The target is an adenylate/guanylate cyclase domain-containing protein from Nitrososphaerota. Its site combines helical surfaces, a strand and several loops. All structures and binding effects described here are computed, and none has been measured.

The target sequence is MTNNSKKDNNKVKIDNRLSVYQYDTSIKRAQDFLLNYVSSKISLVIIYVDIVGSTKMSMTLPVDKLVTIIRAFSHEISSVVESYGGYILKYVGDAVIAFFAPGFNRYLTAVRCAQKMINVIKNGINPILNNYDYPELSLRIGIDEGETVVVQSTYDKRSQIDIFGYVMNIAAKITSLTDPNKVSVGENVYKLLDPGIRTEFHELAYGTDEWKYINPDTGKLYKAYTLN

The starting design, an 83-residue minibinder, is MSEETKKGIKEELGDYDPDIIISDEEKGIASISEDASDKEKNALRSVVGYMKANGDVDPDDENARAIALIKIKKYMKKIKAEQ

Predicted starting complex, target first:
């Protein structure tokens, strides 16, 4: 085999180690659930997951390696989310946005789901990537809860259901401020965790120019917390 | 799963409970009827997720499936009682 053939074989092996999971199936499951709430409100726990340094990867890696990494990441994150009872809202380039609907103790479930994501990448995916000369992945994960509005839009014959709410912006912002391989939550989630679980967190420090959101319930700057 | 384990599940759970349902042995995941509402499907998904998060018996562990199904039924009854 040539070097190019060996690289092609490595891509094939990585793809074969990942299940033939269908992204459309995951999106459809979330769409089917949200359809029940179109034009109304539902409180959701949002999990925002991204790859650390993904912008640099997109500028420096061959397309075939980048696509393989994004597929591996998206597949494993989707598998973890769904195994914990969450839903995949959408894939946004190098990020996965997921949610937990109202249910049995979804705050702890979201936190432990996020920890599992980090574990699966570190101990499952990264060893495979290292064996095939791919870059290692690190994640950042932000979680918060808030009211969302479920909106259905159509273009030609296709419907799309999306959600809108301040929680989407907060979860994304928390994620951007989170250290590599760490999980952070907004105070809306933190306050609903059992006291014993809250001891696993410390307050996330922000630069004064990075965070200006005021908690409408307290009138103070919105706090976030990072899992130790 | 052994025949003794399957018999034990039947004796513990009794006959089929129309409100709490189907283990999908082929997938290794507890599931509910396709005819169930999306809200009922979500309730099961949230119970399974919580059991994993809390360090309870893992429904995806083939060796502990019988015990996991009993606990799932118990949690689902709590959800129904609370509405």
């Amino acid at each position: 085999m040539t070097n190019n053939s060996k690289k092609d074989n490595n891509k094939v092996k990585i793809d074969n180690r990942l299940s033939v999971y269908q992204y459309d199936t995951s999106i459809k499951r979330a769409q089917d659930f949200l359809l029940n709430y179109v034009s109304s409100k539902i409180s959701l726990v949002i999990i925002y997951v991204d790859i650390v340094g993904s912008t640099k990867m997109s500028m420096t890696l061959p397309v075939d390696k980048l696509v393989t990494i994004i597929r591996a990441f998206s597949h494993e994150i989707s598998s973890v989310v769904e195994s914990y009872g969450g839903y995949i809202l959408k894939y946004v380039g190098d990020a996965v946005i997921a949610f937990f609907a109202p249910g049995f103790n979804r705050y702890l479930t979201a936190v432990r789901c996020a920890q599992k994501m980090i574990n699966v990448i570190k101990n499952g995916i990264n060893p495979i990537l290292n064996n095939y000369d791919y870059p290692e992945l690190s994640l950042r994960i932000g979680i918060d809860e808030g009211e969302t509005v479920v909106v259905q839009s159509t273009y030609d014959k296709r419907s799309q259901i999306d959600i809108f709410g301040y929680v989407m912006n907060i979860a994304a912002k928390i994620t951007s401020l989170t250290d590599p391989n760490k999980v952070s939550v907004g105070e809306n989630v933190y306050k609903l965790l059992d006291p014993g679980i809250r001891t696993e967190f410390h307050e996330l420090a922000y630069g004064t120019d990075e965070w200006k959101y005021i908690n409408p319930d307290t009138g103070k700057l919105y706090k976030a917390y990072t899992l130790n | 799963m052994s025949e003794e384990t399957k018999k034990g599940i039947k004796e513990e759970l009794g006959d089929y409970d129309p409100d709490i349902i189907i283990s999908d042995e082929e997938k290794g995941i507890a599931s509910i009827s396709e005819d169930a509402s999306d809200k009922e499907k979500n309730a099961l998904r949230s119970v399974v997720g919580y059991m994993k998060a809390n360090g309870d018996v893992d429904p995806d562990d083939e060796n502990a499936r019988a015990i996991a199904l009993i606990k799932i039924k118990k949690y689902m009854k709590k959800i129904k009682a609370e509405q």

The binder initially engages mainly through its second helix. Its N42 lies against target F33 and Y87, its S46 and Y50 meet the target loop spanning G103 to N105, and its K52 and A53 rest on neighbouring target helices. Each variant is made from, and compared with, the best design so far, called the parent.

S46E/D60Y is predicted to underperform the parent by a wide margin. Binder S46 sits against target G103 and hydrogen-bonds to the F104 backbone, whereas D60, in a binder loop, has no stable contact. The variant cannot be placed reliably on the target. A long, charged glutamate may fit poorly so near the target backbone, although the two mutations are not separated.

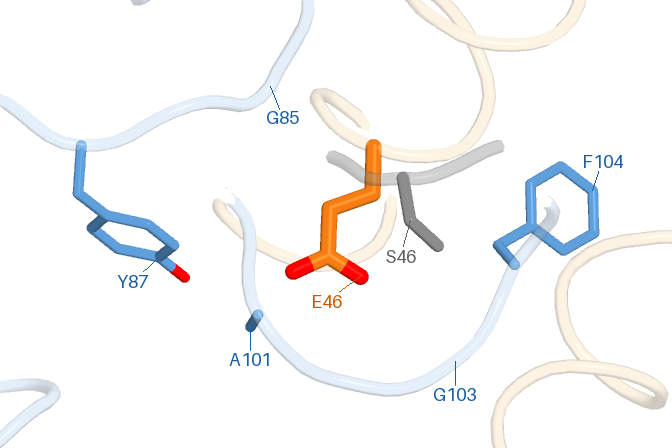
S46E beside target Y87, G103 and F104, with the old side chain gray, the new one orange and target residues blue. Throughout, dashed lines are the polar contacts of just the one model drawn; a bond that most other predictions lack is treated as absent in the text.

Y50K renders the binder far less adherent in the prediction. The tyrosine, on the second helix, lies against target F104 and N105, and with lysine no dependable binding arrangement emerges. This loop probably favors a broad aromatic face, which a flexible, charged chain cannot supply.

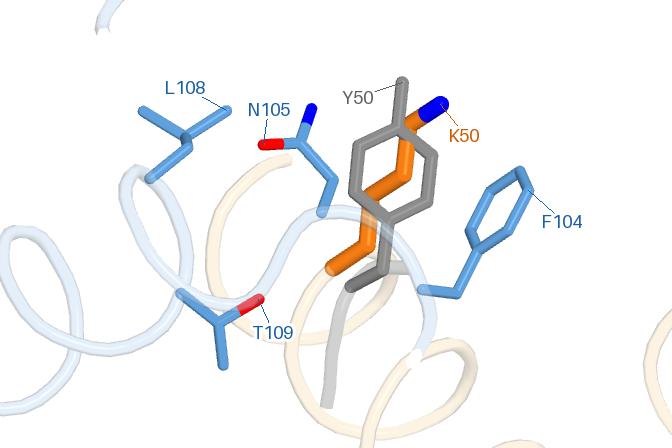
Y50K laid onto the parent's pose, near target F104, N105, L108 and T109.

N42H has essentially no effect on predicted binding. Histidine preserves the asparagine's packing against target F33 and Y87 and its hydrogen bonds to Y87 and the P102 backbone, and also reaches target A101. It appears mostly to repeat what asparagine already does, and the starting design remains the parent.

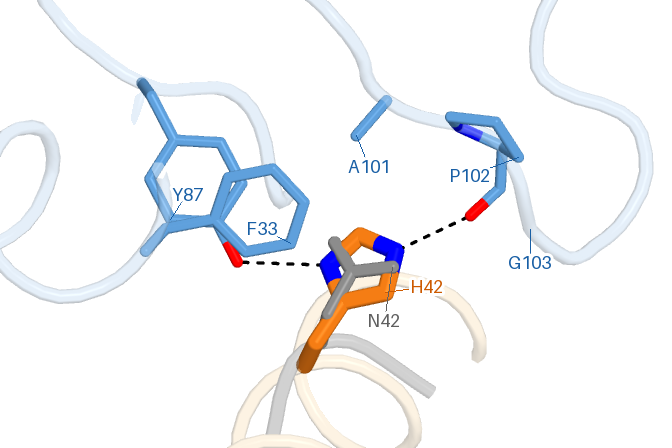
N42H among target F33, Y87, A101 and P102.

V47M/I67K tightens the modelled hold on the target and becomes the parent. On the second helix, valine only grazes target F104, whereas the longer methionine settles against it. Binder A53 also trades contact with target L108 for Y84, while binder N54 takes up L108. Position 67, on the third helix, makes no lasting contact in either form. Better hydrophobic cover of F104 is the likeliest explanation, but neither mutation is tested alone.

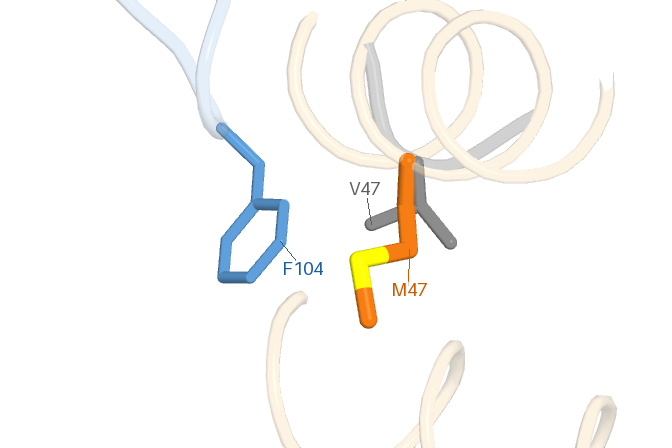
V47M next to target F104.

For N42H/S46Q, the computed outcome is a large loss. Binder Q46 hydrogen-bonds to the backbone of target A101 and P102, giving up serine's contacts with G103 and F104. Binder position 42 loses its own bond to P102, and binder D38 parts from target N36. Because N42H alone was neutral earlier, suspicion falls on glutamine, which may be too long here and may compete with histidine for the same backbone.

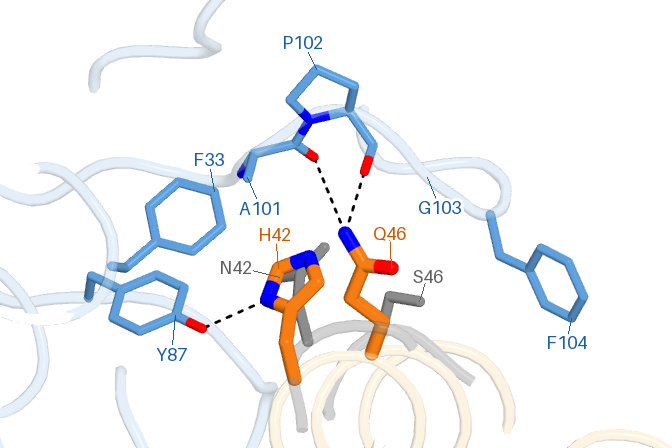
N42H/S46Q with target F33, Y87 and the loop from A101 to F104.

R65P raises predicted binding greatly and is carried forward. Neither arginine nor proline at this third-helix position touches the target consistently, yet the binder shifts on the site. Its first-helix residues E11 and E12 now meet target F104, and its K52 gains a hydrogen bond to target S83, while binder D38 and N42 lose contact with target N36 and F33, respectively. Proline restricts the backbone and may alter how the helices are presented, so the benefit seems to be indirect.

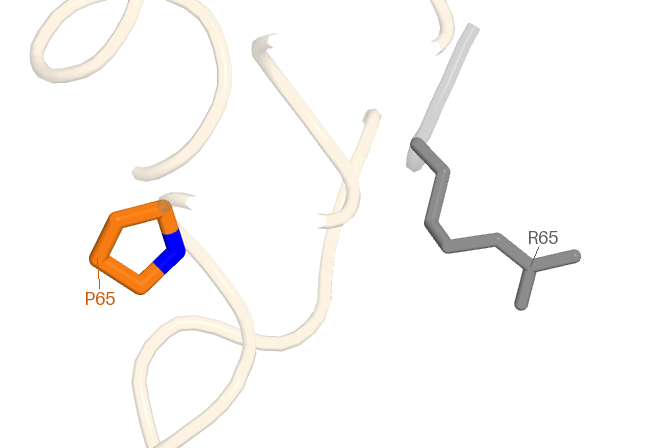
R65P, with the old binder laid onto the new pose and no target residue near enough to draw.

E11K/S46V is expected roughly to match the parent. Binder position 11 loses most of its contact with target F104. Binder S46, which by now only skims target G85 and G103, gives way to a valine that rests on G103 and F104. The effects may cancel or may both be small, but a compact side chain appears tolerable at 46. The parent is retained.

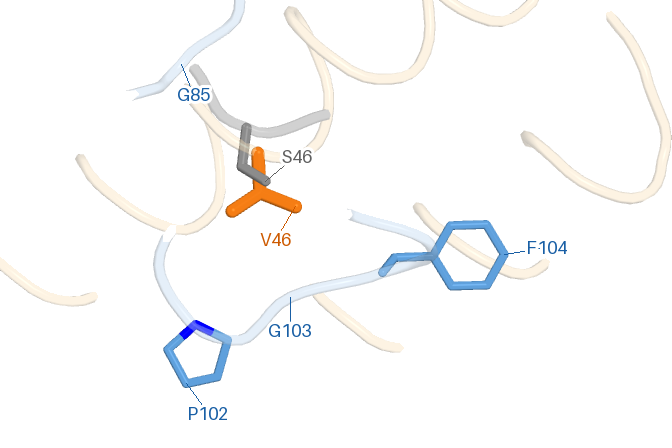
S46V near target G85, P102, G103 and F104.

E4D/N42H makes the binder adhere better in the model and becomes the parent. In the shifted pose, binder N42 retains only its hydrogen bond to target Y87. Histidine keeps that bond, restores the one to the target P102 backbone, and fits against F33, Y87 and A101. On the first helix, E4D gives up contact with target F104 and places a negative charge near target D194, which looks unhelpful. Histidine is therefore the more plausible contributor, though the pairing prevents proof. A once neutral mutation may become useful when a new pose leaves contacts to be recovered.

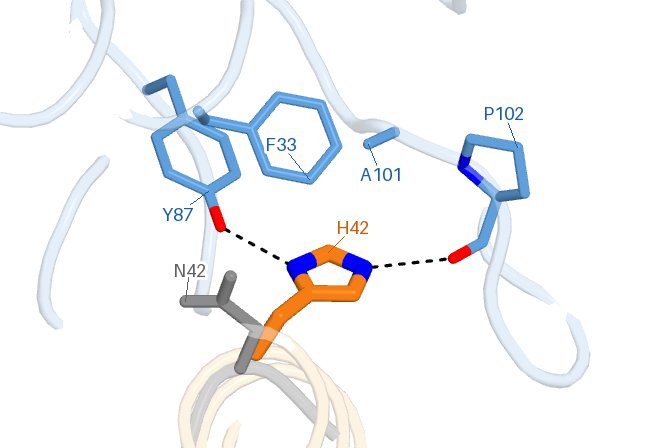
N42H against target F33, Y87, A101 and P102.

K52Y does little to predicted binding and is not kept. The second-helix lysine hydrogen-bonds to the side chain and backbone of target S83 and lies along Y84. Tyrosine touches both residues without those bonds, so its ring may roughly compensate for the lost polar interactions.

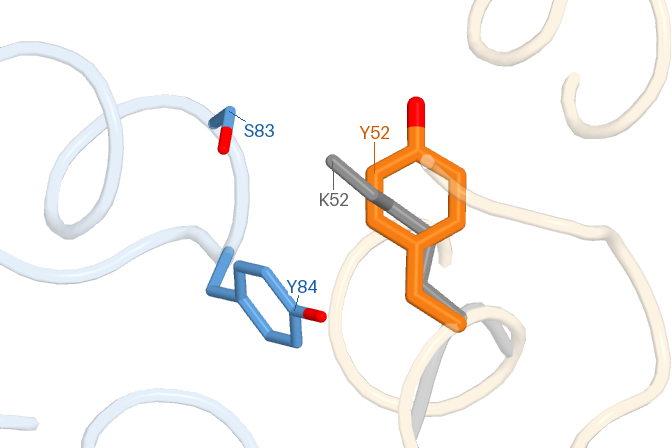
K52Y beside target S83 and Y84.

G8W leaves the computed hold much looser. Glycine, on the first helix, scarcely reaches target F104. Tryptophan contacts it directly, but binder K7 loses F104 and binder E12 loses target G103. The bulky ring may keep the helix from approaching the loop closely.

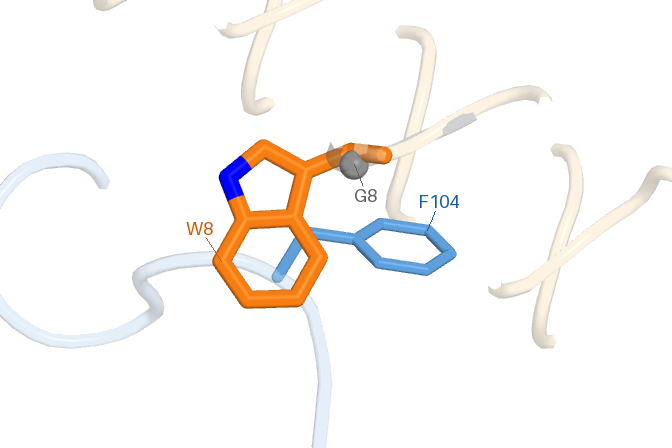
G8W next to target F104.

The predicted result of G8Q is a heavy loss. Glutamine likewise reaches target F104, and the same contacts of binder K7 and E12 disappear. That an aromatic and a flexible polar residue fare alike suggests that glycine's value lies in the room it leaves.

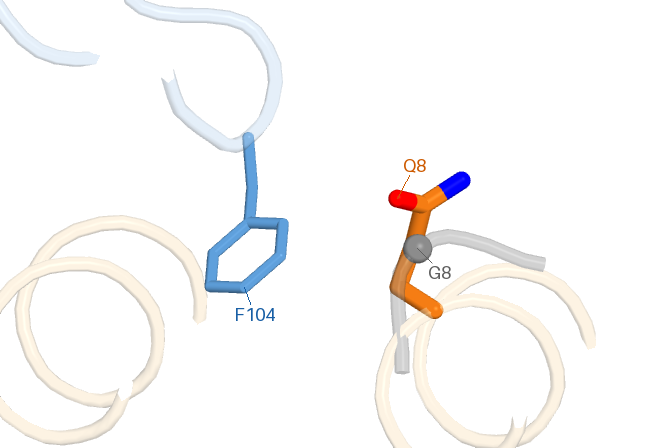
G8Q next to target F104.

S46N/K52I keeps modelled binding about steady, and the parent stands. Unlike the parent's serine, binder N46 touches target G103 and hydrogen-bonds to the F104 backbone. Binder I52 stays on target Y84 but forfeits the bonds to S83, while binder D38 regains its bond to target N36. Gains and losses may balance. The same K7 and E12 contacts vanish here too, so their loss alone does not readily explain the results at position 8.

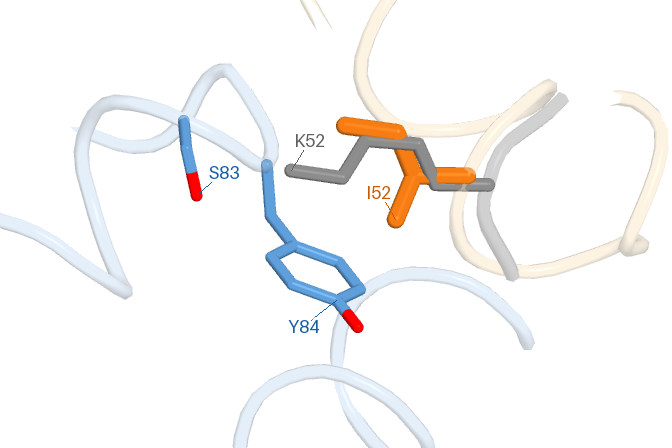
K52I beside target S83 and Y84.

G49H is predicted to fall far short of the parent. This second-helix glycine lies just within reach of target S83, Y84 and T109. Histidine adds a hydrogen bond to the S83 backbone and presses on Y84 and G85, but binder K7, E12 and H42 lose target F104, G103 and F33, respectively. A side chain here probably acts as a wedge, making local contacts while unsettling the wider interface.

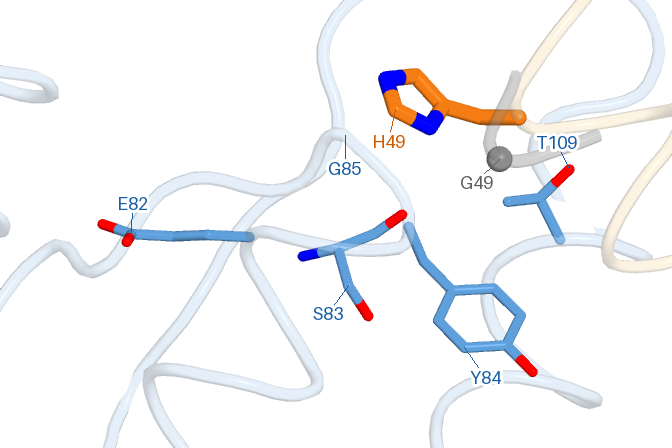
G49H among target S83, Y84, G85 and T109.

G49N/K52Q is expected to make the binder much less adherent. Both positions face target S83 and Y84 in the parent, but the variant has no trustworthy pose from which to read new contacts. Since binder position 52 has accepted other residues, crowding at 49 is the likelier cause.

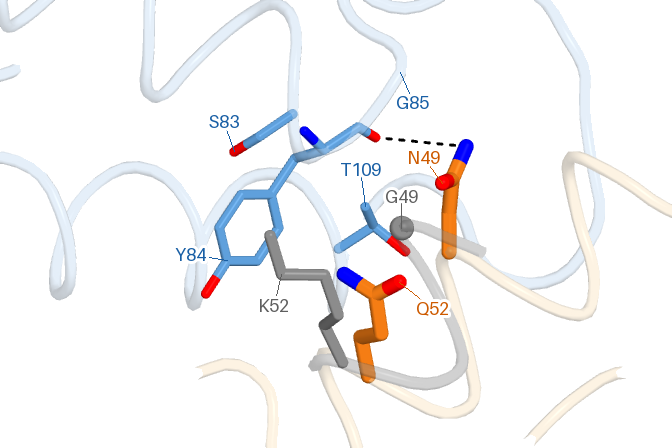
G49N/K52Q near target S83, Y84, G85 and T109.

E12D/G49R sharply reduces predicted binding, and the binder's placement is again uncertain. Shortening binder E12 could weaken its contact with target G103 and F104, while arginine brings bulk and charge to where glycine approached target S83, Y84 and T109. The effects are not separable, but every variant that replaces G49 fares badly, consistent with a lack of space.

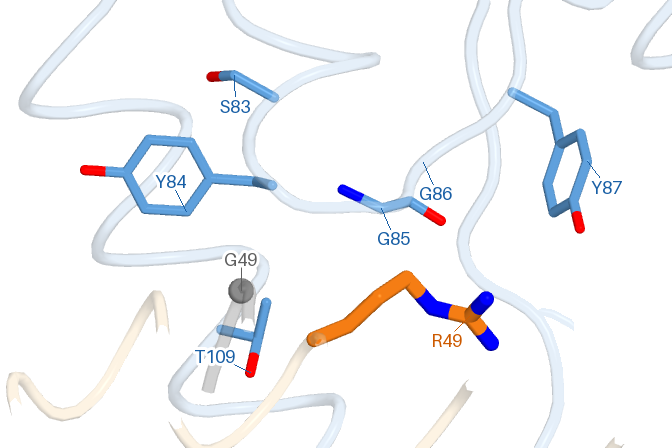
G49R near target S83, Y84, G85, Y87 and T109.

The best design overall is thus E4D/N42H/V47M/R65P/I67K. It is predicted to bind far better than the starting design, and its interface is modelled with confidence.

Its sequence is MSEDTKKGIKEELGDYDPDIIISDEEKGIASISEDASDKEKHALRSMVGYMKANGDVDPDDENAPAKALIKIKKYMKKIKAEQ

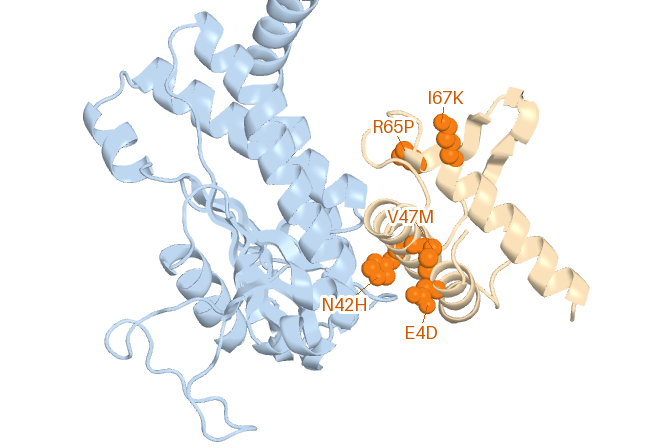
The final complex, with the target pale blue, the binder pale orange and side chains that differ from the start as orange spheres.

Taken together, the predictions favor a binder that surrounds target F104 without crowding it. Binder M47 and Y50 provide hydrophobic and aromatic surface there, joined by K7, E11 and E12 from the first helix. In the pose that accompanies P65, histidine appears to suit binder position 42, combining packing on target F33, Y87 and A101 with hydrogen bonds to Y87 and the P102 backbone. Binder A53 rests on target L108, T109 and R112, and binder D60 forms a salt bridge with target K116, although neither contribution is tested separately.

Binder position 52 is permissive, with lysine, tyrosine and isoleucine all maintaining contact with target Y84. Position 46 seems to need a compact residue such as serine, valine or asparagine, though that evidence comes entirely from paired mutations. The predictions argue against the longer glutamate or glutamine there, against lysine in place of Y50, and against replacing the glycines at binder positions 8 and 49, where leaving room appears to be worth more than adding a contact.